# Walking an antibody across the face of CcdB

The starting design is an antibody Fv, a VH and a VL domain, posed against the toxin CcdB from Burkholderiales. CcdB is best known as a bacterial poison of DNA gyrase.

Target, CcdB: MARFDLYLNPNEDSRNSTPYVVDVQSDHVGSLPTRVVIPLRRSNLLGYTGAPSDLLPSFVIDGEDCFLDTPAMAAVPAGVLGKRIGSLGEFRGLIADARDRLFGGY

Starting design, VH and VL: VH: EVQLQESGPGLVKPSETLSLTCTVSGFSDDGHATSWVRQPPGKGLEWLGVMSLSGYESYNSVFKSRLTISKDNSKNQVSLKLSSVTAADTAVYYCARRPLIDSHGYYWGQGTLVTVSS VL: DIVLTQSPDSLAVSLGERATINCRASESLGQGRIIYLHWFQQKPGQPPKLLIYRASYRASGIPDRFSGSGSRTDFTLTISSLQAEDVAVYYCHQIRRSPYTFGGGTKVEIK

Backbone model:
Amino acid sequence: MARFDLYLNPNEDSRNSTPYVVDVQSDHVGSLPTRVVIPLRRSNLLGYTGAPSDLLPSFVIDGEDCFLDTPAMAAVPAGVLGKRIGSLGEFRGLIADARDRLFGGY
Amino acid sequence: EVQLQESGPGLVKPSETLSLTCTVSGFSDDGHATSWVRQPPGKGLEWLGVMSLSGYESYNSVFKSRLTISKDNSKNQVSLKLSSVTAADTAVYYCARRPLIDSHGYYWGQGTLVTVSS
Amino acid sequence: DIVLTQSPDSLAVSLGERATINCRASESLGQGRIIYLHWFQQKPGQPPKLLIYRASYRASGIPDRFSGSGSRTDFTLTISSLQAEDVAVYYCHQIRRSPYTFGGGTKVEIK
Repeated sequence: MARFDLYLNPNEDSRNSTPYVVDVQSDHVGSLPTRVVIPLRRSNLLGYTGAPSDLLPSFVIDGEDCFLDTPAMAAVPAGVLGKRIGSLGEFRGLIADARDRLFGGY
Repeated sequence: EVQLQESGPGLVKPSETLSLTCTVSGFSDDGHATSWVRQPPGKGLEWLGVMSLSGYESYNSVFKSRLTISKDNSKNQVSLKLSSVTAADTAVYYCARRPLIDSHGYYWGQGTLVTVSS
Repeated sequence: DIVLTQSPDSLAVSLGERATINCRASESLGQGRIIYLHWFQQKPGQPPKLLIYRASYRASGIPDRFSGSGSRTDFTLTISSLQAEDVAVYYCHQIRRSPYTFGGGTKVEIK
């Protein structure tokens, strides 16, 4: 598993609203028992007007309109992540900007 | 090499149900999301719908009342059913794997002609 | 639904000359720095082939005479020097919002 790898949400109960998670943990610490992931939520759950902000970038993933819910990042055990289904590595700059926005990198 | 193949009857009678299957073969670690697209003879492409890996379904609103997409993960198959067909449903039917956000690949089957005729 | 309107419906261009195809969307196809519009080329008897993705990036193996530009609702596909093998129908396709849609197509022919 590598940074920006994409997975189905391991919690089946929330998969309807949150179909995916993305691994945002540095590859330099890849041997840890956990991975920091950010959930990707279906965009029909977005509760504000206009285009998603630089904090909550939008993606079309696997036929689904999704947004990166950057404030909801969390650690999960590495063993609960299933098979990798893709990567957001091409969009590392957008994800980094969202992280910086969250943590005061304005 | 990833390949998609449409299969099903080439001739369907009016008022019956058109049924097609898309089988994905070749190596793929990311599973598959299958879109169905059709093209009436001499006309443009019409997007019909998608079945994603997560089970998300979306359909073209024109066809939504007649259209069902389903999947069988054990066989790497996605199926299309279009009910109550008429001659206007005569088209080449394609299955396609739409780009994932991280993928530049867009894989199309060769297409299968379905003719609606009595 | 997002409607894509292509113009012209058909285009006749001399070999070596520029061909320009337009696609207008009923809503913005951009989100941040991502543009959710693709261009496909379809030759007779063949499935469509990805030509340009995200408005301006050439797909693998596509010659550099093909370029795309545009933002928000107005997009252009340009063939800078038309070759005989470029005779095809060209489609824009949006994946910004489901249901995803195609433009009506532009047939490019040699004048």

Residues are numbered sequentially along each chain. Every structure here is computed, and so is every change in binding: a model judges predicted interfaces, and nothing has been measured.

VH leans on a strand and loop around target D62 and E64. Its CDR-H3 reaches toward target F59, I85 and L88, while D29 in CDR-H1 faces target K83. VL covers target S58, F59 and V60, with R54 near target E90 and CDR-L3 beside G63 and D65. The site therefore mixes greasy patches with acidic and basic ones. Each variant below is built on the working design, meaning the best one so far.

## VL R54Y/VL Y100F

R54, in CDR-L2, forms a salt bridge with target E90 and packs against F91. Y100, in CDR-L3, hydrogen-bonds with D65 and with the backbone of G63, and also packs on G63. The first change trades a charge for a ring; the second removes only a hydroxyl.

VL R54Y/VL Y100F is predicted to bind the target more loosely, so the starting design remains the working design. The model finds no pose it trusts for this variant, leaving no new contacts to read. Losing the positive charge opposite E90 may contribute, but the two changes are not separated.

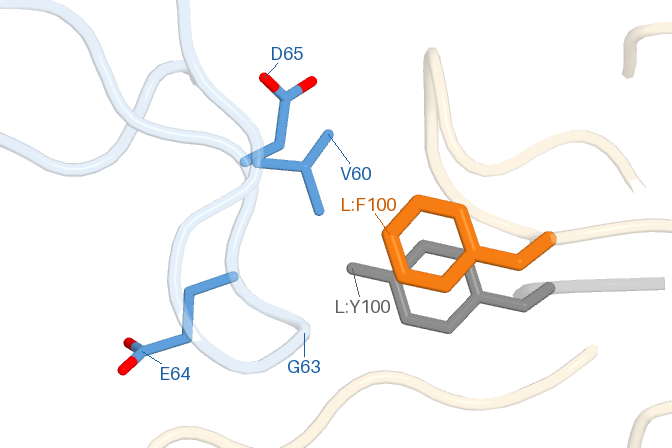
Close-up of VL Y100F near target V60, G63, E64 and D65, with the old side chain gray, the new one orange and the target's residues blue. Dashes in these pictures mark polar contacts in a single prediction; the description keeps to bonds found in a majority of the models.

## VH D29P/VH D102S

D29, in CDR-H1, packs on target K83 and forms a salt bridge with it. D102, in CDR-H3, uses its side chain to hydrogen-bond with the backbone of target S87. Proline carries no charge; serine is polar but shorter than aspartate.

With VH D29P/VH D102S, this binder is predicted to bind more weakly than the working design, which stays as it was. Again no reliable pose emerges. The lost attraction between D29 and K83 is a plausible cause, though D102S could share the blame.

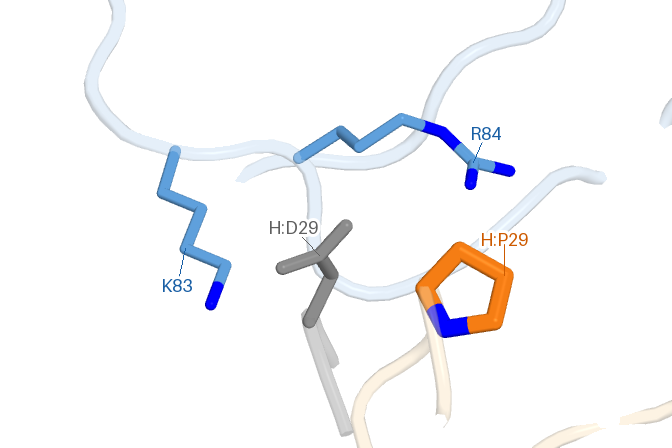
Close-up of VH D29P near target K83 and R84.

## VH S52L/VH L100I/VL R33Y/VL Y53Q

S52, in CDR-H2, packs on target D62 and E64. L100, in CDR-H3, packs on D62 and I85. In CDR-L1, R33 packs on L94 and forms a salt bridge with D97. Y53, in the VL framework, has no steady contact with the target.

Our model estimates that this combination diminishes binding, and none of it is kept. Without a dependable pose, the contacts cannot say which change matters. One possible reason is that L52 puts a greasy side chain beside two acids.

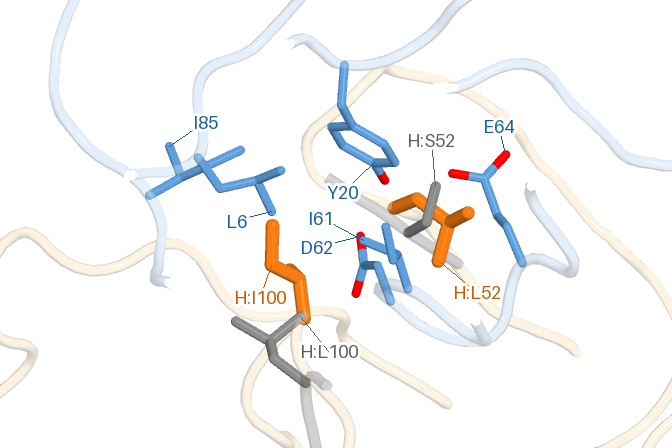
Close-up of VH L100I and VH S52L near target L6, Y20, I61, D62, E64 and I85.

## VH R98W/VL R33K/VL R96N/VL Y100V

R98, in CDR-H3, only grazes target D62 and G63, and R96, in CDR-L3, only grazes V60 and D65. R33 still pairs with D97 and packs on L94, and Y100 still has its contacts with G63 and D65. R33K preserves positive charge, R98W and R96N remove it, and Y100V replaces a ring with a small greasy side chain.

For this variant, the predicted binding affinity declines, and the working design is unchanged. The pose is once more too uncertain to interpret. Removing two arginines from the neighborhood of acidic D62 and D65 may be part of the cost.

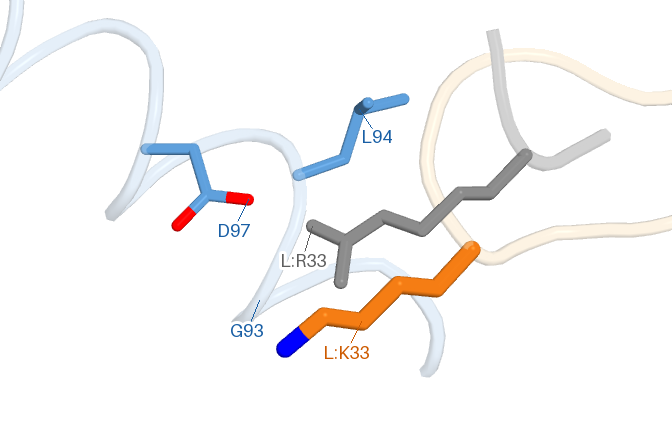
Close-up of VL R33K near target G93, L94 and D97.

## VH Y56S/VL Q31H/VL Y100F

Y56, in CDR-H2, packs on target R42, G63 and E64. Q31, in CDR-L1, packs on S58. Y100F returns, this time in different company, again removing the hydroxyl that serves G63 and D65.

In terms of binding, this variant is predicted to be a large improvement over the working design. All three changes are carried forward.

S56 now hydrogen-bonds with R42. H31 hydrogen-bonds with S58, including its backbone, and packs on S58, F59 and V60. F100 keeps its packing on G63. Elsewhere, VH R98 gains a salt bridge with D62, and VL R96 gains one with D65 plus packing on V60. Some contacts disappear: VH A33 with D62, the L53 backbone hydrogen bond with D62, and VL R33 with L94. The new pairings of arginine with acid likely help, but no single change can claim the gain.

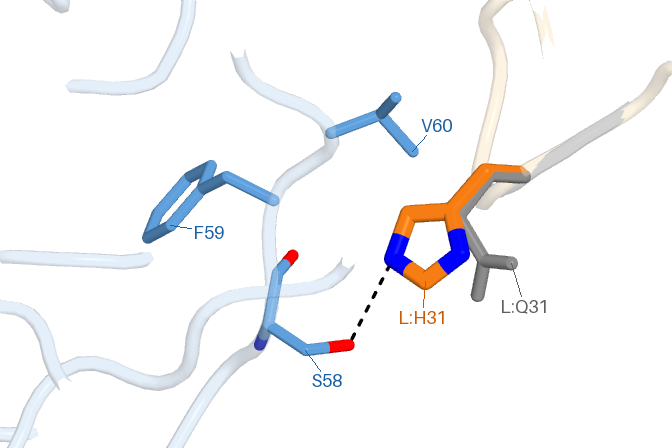
Close-up of VL Q31H near target S58, F59 and V60, with the old binder laid onto the new pose.

## VH L100I/VL Y36F

In the working design, VH L100 packs on target D62 and shares a backbone-to-backbone hydrogen bond with it. Y36, in CDR-L1, packs on V60. Leucine and isoleucine differ only in shape, while Y36F drops a hydroxyl.

Carrying VH L100I/VL Y36F, the binder is predicted to be improved over the working design, and both changes are kept. I100 retains its contacts with D62 and adds packing on Y20 and I85. F36 still packs on V60, and VH S54 gains a hydrogen bond with R42. The wider greasy contact of I100 is a likely contributor, although Y36F is not tested apart from it.

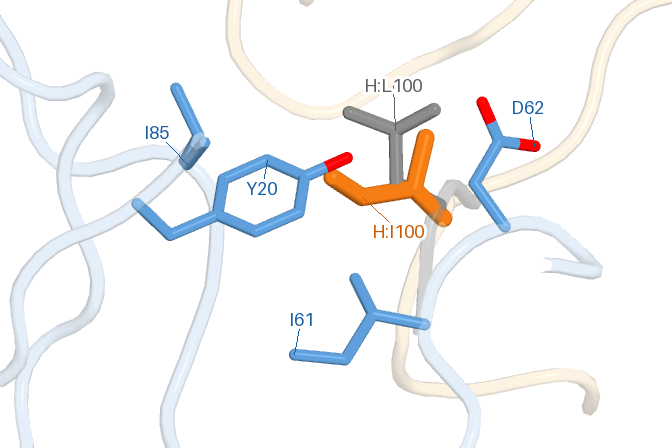
Close-up of VH L100I near target Y20, I61, D62 and I85.

## VH I100A/VL R96L

VH I100 now packs on target Y20, D62 and I85 and keeps its backbone pairing with D62. VL R96 packs on V60 and forms a salt bridge with D65. One change cuts away greasy bulk; the other removes a charge.

VH I100A/VL R96L is predicted to bind the target far more loosely, and the working design stands. The pose itself is different. A100 merely grazes target D100, F103 and G104, while L96 packs on P52 and makes a backbone hydrogen bond with R101. The original site may no longer be held once bulk and charge are both gone.

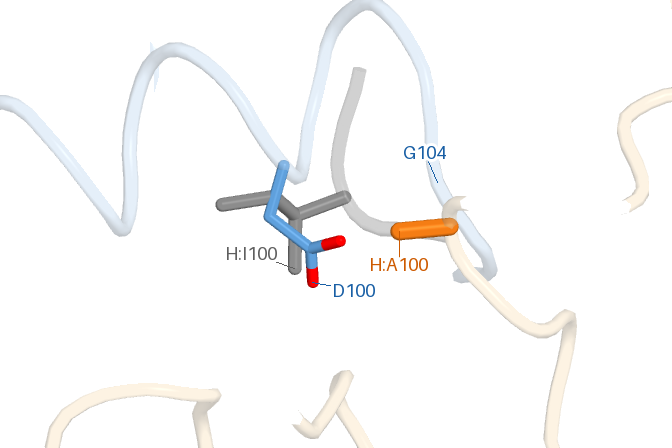
Close-up of VH I100A near target D100 and G104, with the old binder laid onto the new pose.

## VH S54L/VH S56W/VH R98D/VH I100L

S54 and S56, both in CDR-H2, hydrogen-bond with target R42. R98 forms its salt bridge with D62, and I100 packs on Y20, D62 and I85. The variant makes both serines large and greasy, reverses the charge at 98 and restores leucine at 100.

This binder is predicted to bind more weakly than the working design, so nothing is adopted. It lands in a different pose: L54 packs on R41, W56 on Y48 and T49, and L100 on S17 and L45, with a backbone hydrogen bond to N44. D98 just brushes Y48. In the earlier pose D98 would face D62, like against like, which may help explain the move.

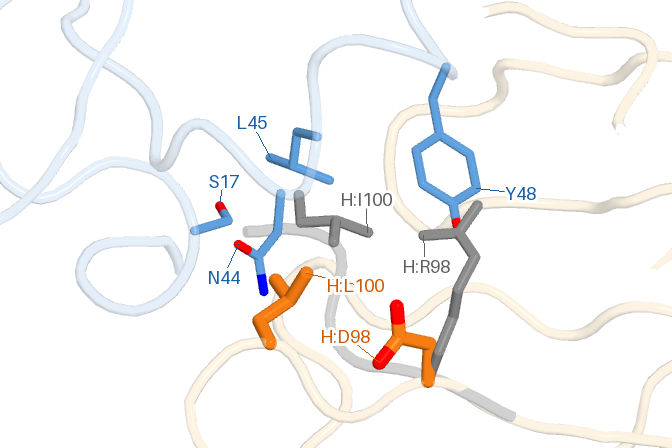
Close-up of VH I100L and VH R98D near target S17, N44, L45 and Y48, with the old binder laid onto the new pose.

## VH L53M/VH I101M/VH D102Q/VL S98T

L53, in CDR-H2, packs on target I85. I101, in CDR-H3, packs on G86 and L88. D102 now sits close to E90, a like charge, and VL S98, in CDR-L3, makes only slight contact with G63.

Our model estimates that these changes leave binding about the same, and the working design is retained. The pose shifts. M53 packs on L8 and I85 and its backbone hydrogen-bonds with D62; M101 packs on S87 and E90; Q102 makes a backbone hydrogen bond with E90; T98 hydrogen-bonds with D65 and packs on it. VH D29 also pairs with R84, and the G31 backbone with that of I85. Against this, S54 loses R42, R98 loses D62 and I100 loses Y20. Gains and losses appear to offset.

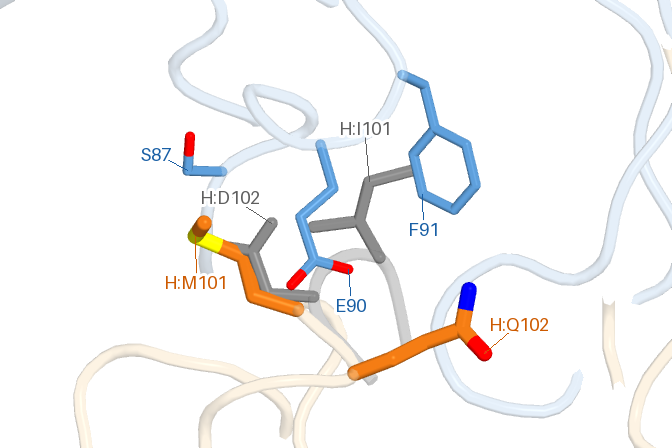
Close-up of VH I101M and VH D102Q near target S87, E90 and F91, with the old binder laid onto the new pose.

## VH S56M/VH D102S/VL S98D

S56 hydrogen-bonds with target R42, D102 lies near the like charge of E90, and VL S98 lightly touches G63. The variant swaps a small polar side chain for a long greasy one, removes one acid and adds another.

For this variant, the predicted binding affinity declines sharply, and no change is kept. M56 has only a faint contact with E64, S102 with E90 and D98 with G63. VH G31 gains a backbone pairing with I85, but I100 loses Y20. Losing the polar link to R42 may matter, yet these contacts do not fully explain so large a drop.

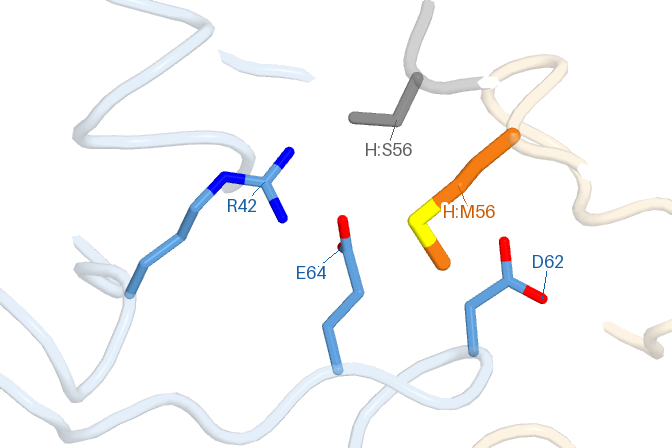
Close-up of VH S56M near target R42, D62 and E64.

## VH G31Y/VL H31T

The two chains change at the same number. VH G31, in CDR-H1, lightly touches target I85. VL H31 hydrogen-bonds with S58 and its backbone and packs on S58, F59 and V60. Tyrosine adds much bulk; threonine gives up a ring.

In terms of binding, VH G31Y/VL H31T is predicted to be a large step backward from the working design, which is unchanged. No trustworthy pose comes with it. Threonine is too small to cover F59 and V60 as histidine does, a possible reason, but crowding from Y31 is not excluded.

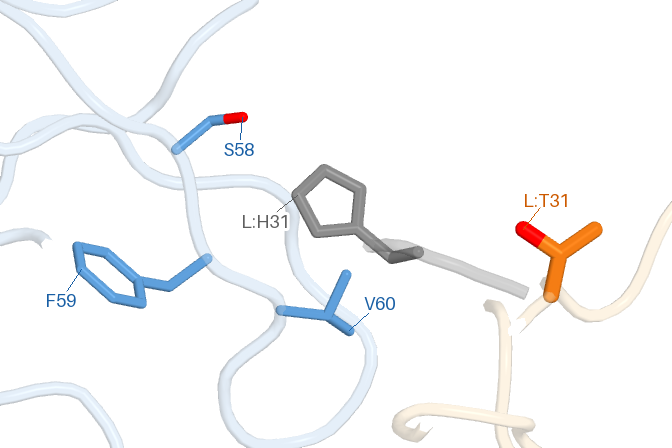
Close-up of VL H31T near target S58, F59 and V60, with the variant laid onto the earlier design's pose.

## VH S28D/VH S54E

S28, in CDR-H1, makes slight contact with target K83, and S54 hydrogen-bonds with R42. Both changes add negative charge near a basic residue.

Carrying VH S28D/VH S54E, the binder is predicted to be about unchanged in binding, and the working design stays. D28 still only skims K83. E54 forms a salt bridge with R42 but also sits close to E64, and S56 loses its hydrogen bond with R42. Attraction to R42 is probably offset by repulsion from E64.

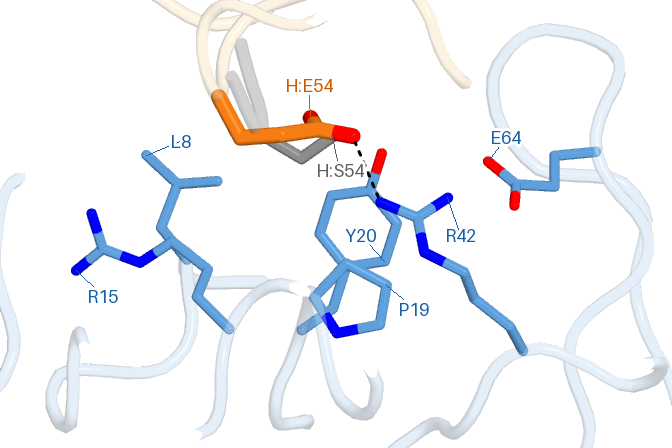
Close-up of VH S54E near target L8, R15, P19, Y20, R42 and E64.

## VH R98G/VL F100I

VH R98 holds its salt bridge with target D62, and VL F100 packs on G63. Glycine removes a whole charged side chain; isoleucine replaces a flat ring with a branched one.

VH R98G/VL F100I is predicted to bind the target much more loosely, and neither change is adopted. G98 has no steady contact, and VL I100 only skims V60 and G63. As the pose shifts, VH V50 packs on G63, the L53 backbone hydrogen-bonds with D62 and I101 packs on F91. Meanwhile VH I100 loses Y20, and VL H31 loses one hydrogen bond with S58 and its packing on V60. The missing charge opposite D62 is a likely factor, not an isolated one.

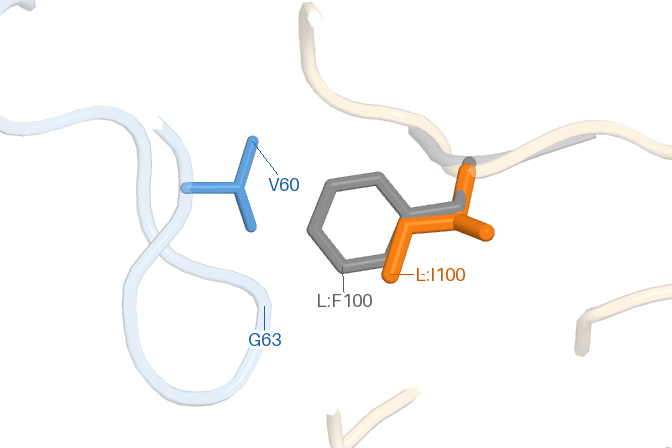
Close-up of VL F100I near target V60 and G63, with the old binder laid onto the new pose.

## VH A33S/VH S52R/VH S54T/VL G32N

VH A33, in CDR-H1, and S52 both lie lightly against target D62. S54 hydrogen-bonds with R42. VL G32, in CDR-L1, has no steady contact. The changes add a hydroxyl, a long positive side chain, a methyl group and an amide.

This binder is predicted to bind more strongly than the working design, and all four changes are carried forward. S33 hydrogen-bonds with D62. R52 forms salt bridges with D62 and E64, packs on both and hydrogen-bonds with the backbone of D62. T54 packs on L8 and Y20, and N32 hydrogen-bonds with the backbone of S58 and packs on L94. VH L53 also reaches L8 and I100 reaches I61, while S56 loses R42. A positive side chain between two acids is a natural fit, though the gain belongs to the group.

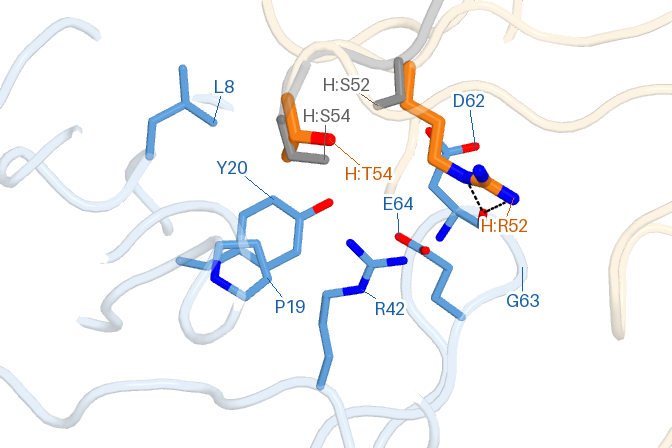
Close-up of VH S54T and VH S52R near target L8, P19, Y20, R42, D62, G63 and E64.

## VH T54H/VL H31W/VL S98N

VH T54 packs on target L8 and Y20. VL H31 hydrogen-bonds with S58 and its backbone and packs on S58, F59 and V60. VL S98 still has only slight contact with G63. All three replacements are larger.

Our model estimates that the combination diminishes binding, so the working design is kept. Yet each new side chain finds partners: H54 packs on R15, P19, Y20 and R42 and hydrogen-bonds with E64; W31 keeps the S58 backbone and its packing, adding F91; N98 hydrogen-bonds with D62 and G63. VH S28 also gains a backbone hydrogen bond with K83. The likelier cost lies at R52, which loses its contacts with D62 and comes close to R42, a like charge.

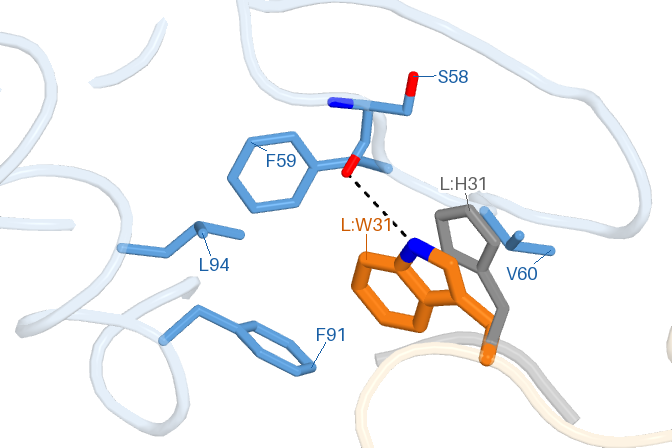
Close-up of VL H31W near target S58, F59, V60, F91 and L94.

## VH I100L/VL F36G

VH I100 packs on target Y20, I61, D62 and I85 and shares its backbone pairing with D62. VL F36 packs on V60. Leucine again keeps the size but alters the shape, while glycine removes the ring entirely.

For VH I100L/VL F36G, the predicted binding affinity falls far below that of the working design, which remains in place. L100 keeps D62 and I85 but loses Y20 and I61, and G36 has no steady contact. VH D30 gains a salt bridge with R84, G31 a backbone pairing with I85, and I101 packing on L88. However, R52 loses its salt bridge with D62, L53 loses L8, and H31 loses the S58 backbone. Reduced greasy contact at both changed positions probably contributes.

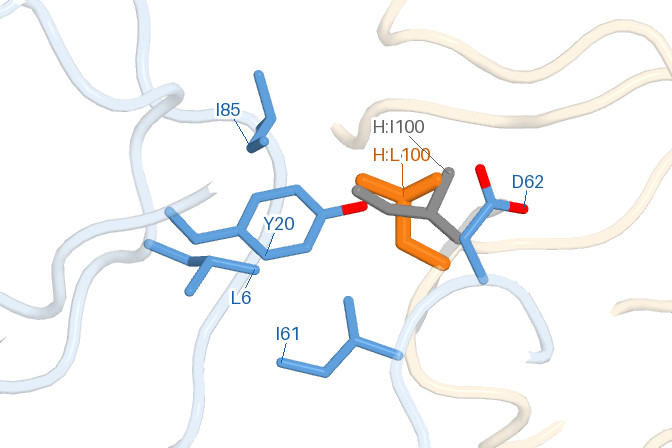
Close-up of VH I100L near target L6, Y20, I61, D62 and I85.

## The design that results

The best design is the one reached with VH A33S/VH S52R/VH S54T/VL G32N. Relative to the start it carries VH A33S/S52R/S54T/Y56S/L100I and VL Q31H/G32N/Y36F/Y100F, and it is predicted to bind far more strongly.

Final design, VH and VL: VH: EVQLQESGPGLVKPSETLSLTCTVSGFSDDGHSTSWVRQPPGKGLEWLGVMRLTGSESYNSVFKSRLTISKDNSKNQVSLKLSSVTAADTAVYYCARRPIIDSHGYYWGQGTLVTVSS VL: DIVLTQSPDSLAVSLGERATINCRASESLGHNRIIFLHWFQQKPGQPPKLLIYRASYRASGIPDRFSGSGSRTDFTLTISSLQAEDVAVYYCHQIRRSPFTFGGGTKVEIK

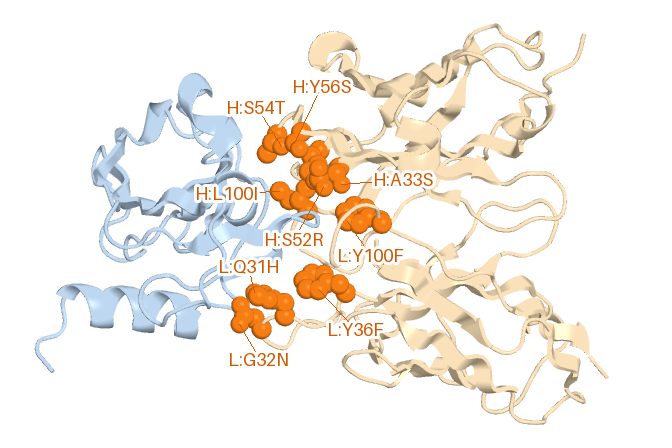
The whole final complex, with the target pale blue, the binder pale orange and the side chains that differ from the start shown as orange spheres.

## What this target wants from a binder

Every change was tried in company, so these are leanings, not proofs. The predictions favor positive side chains facing the acids of CcdB: VH R52 at D62 and E64, VH R98 at D62, and VL R96 at D65. Every variant that replaces R98 or R96 is predicted to lose. VL R54 opposite E90 also looks worth keeping, on thinner evidence. At the basic edge, K83 and R84, the acids VH D29 and D30 fit.

Between these charges, the predictions favor compact greasy contact. Isoleucine at VH 100 reaches Y20, I61 and I85, and the variants that move away from it all lose. On VL, F36 covers V60 and F100 rests on G63. Y100F appears in both a losing and a winning group, so its hydroxyl seems dispensable, whereas valine and isoleucine there appear only in losing groups. Histidine at VL 31 suits S58, F59 and V60 by combining a ring with polarity; threonine and tryptophan fare worse in their groups.

In CDR-H2, the predictions favor modest side chains at VH 54 and 56: threonine and serine appear in winning groups, while leucine or histidine at 54, and tryptophan or methionine at 56, appear in losing ones. The things to avoid are negative charge facing D62, greasy replacements for the arginines, and lost bulk at VH 100 or VL 36. A new contact is no guarantee either, since a variant can gain several and still be predicted to bind less well if it disturbs the grip on D62.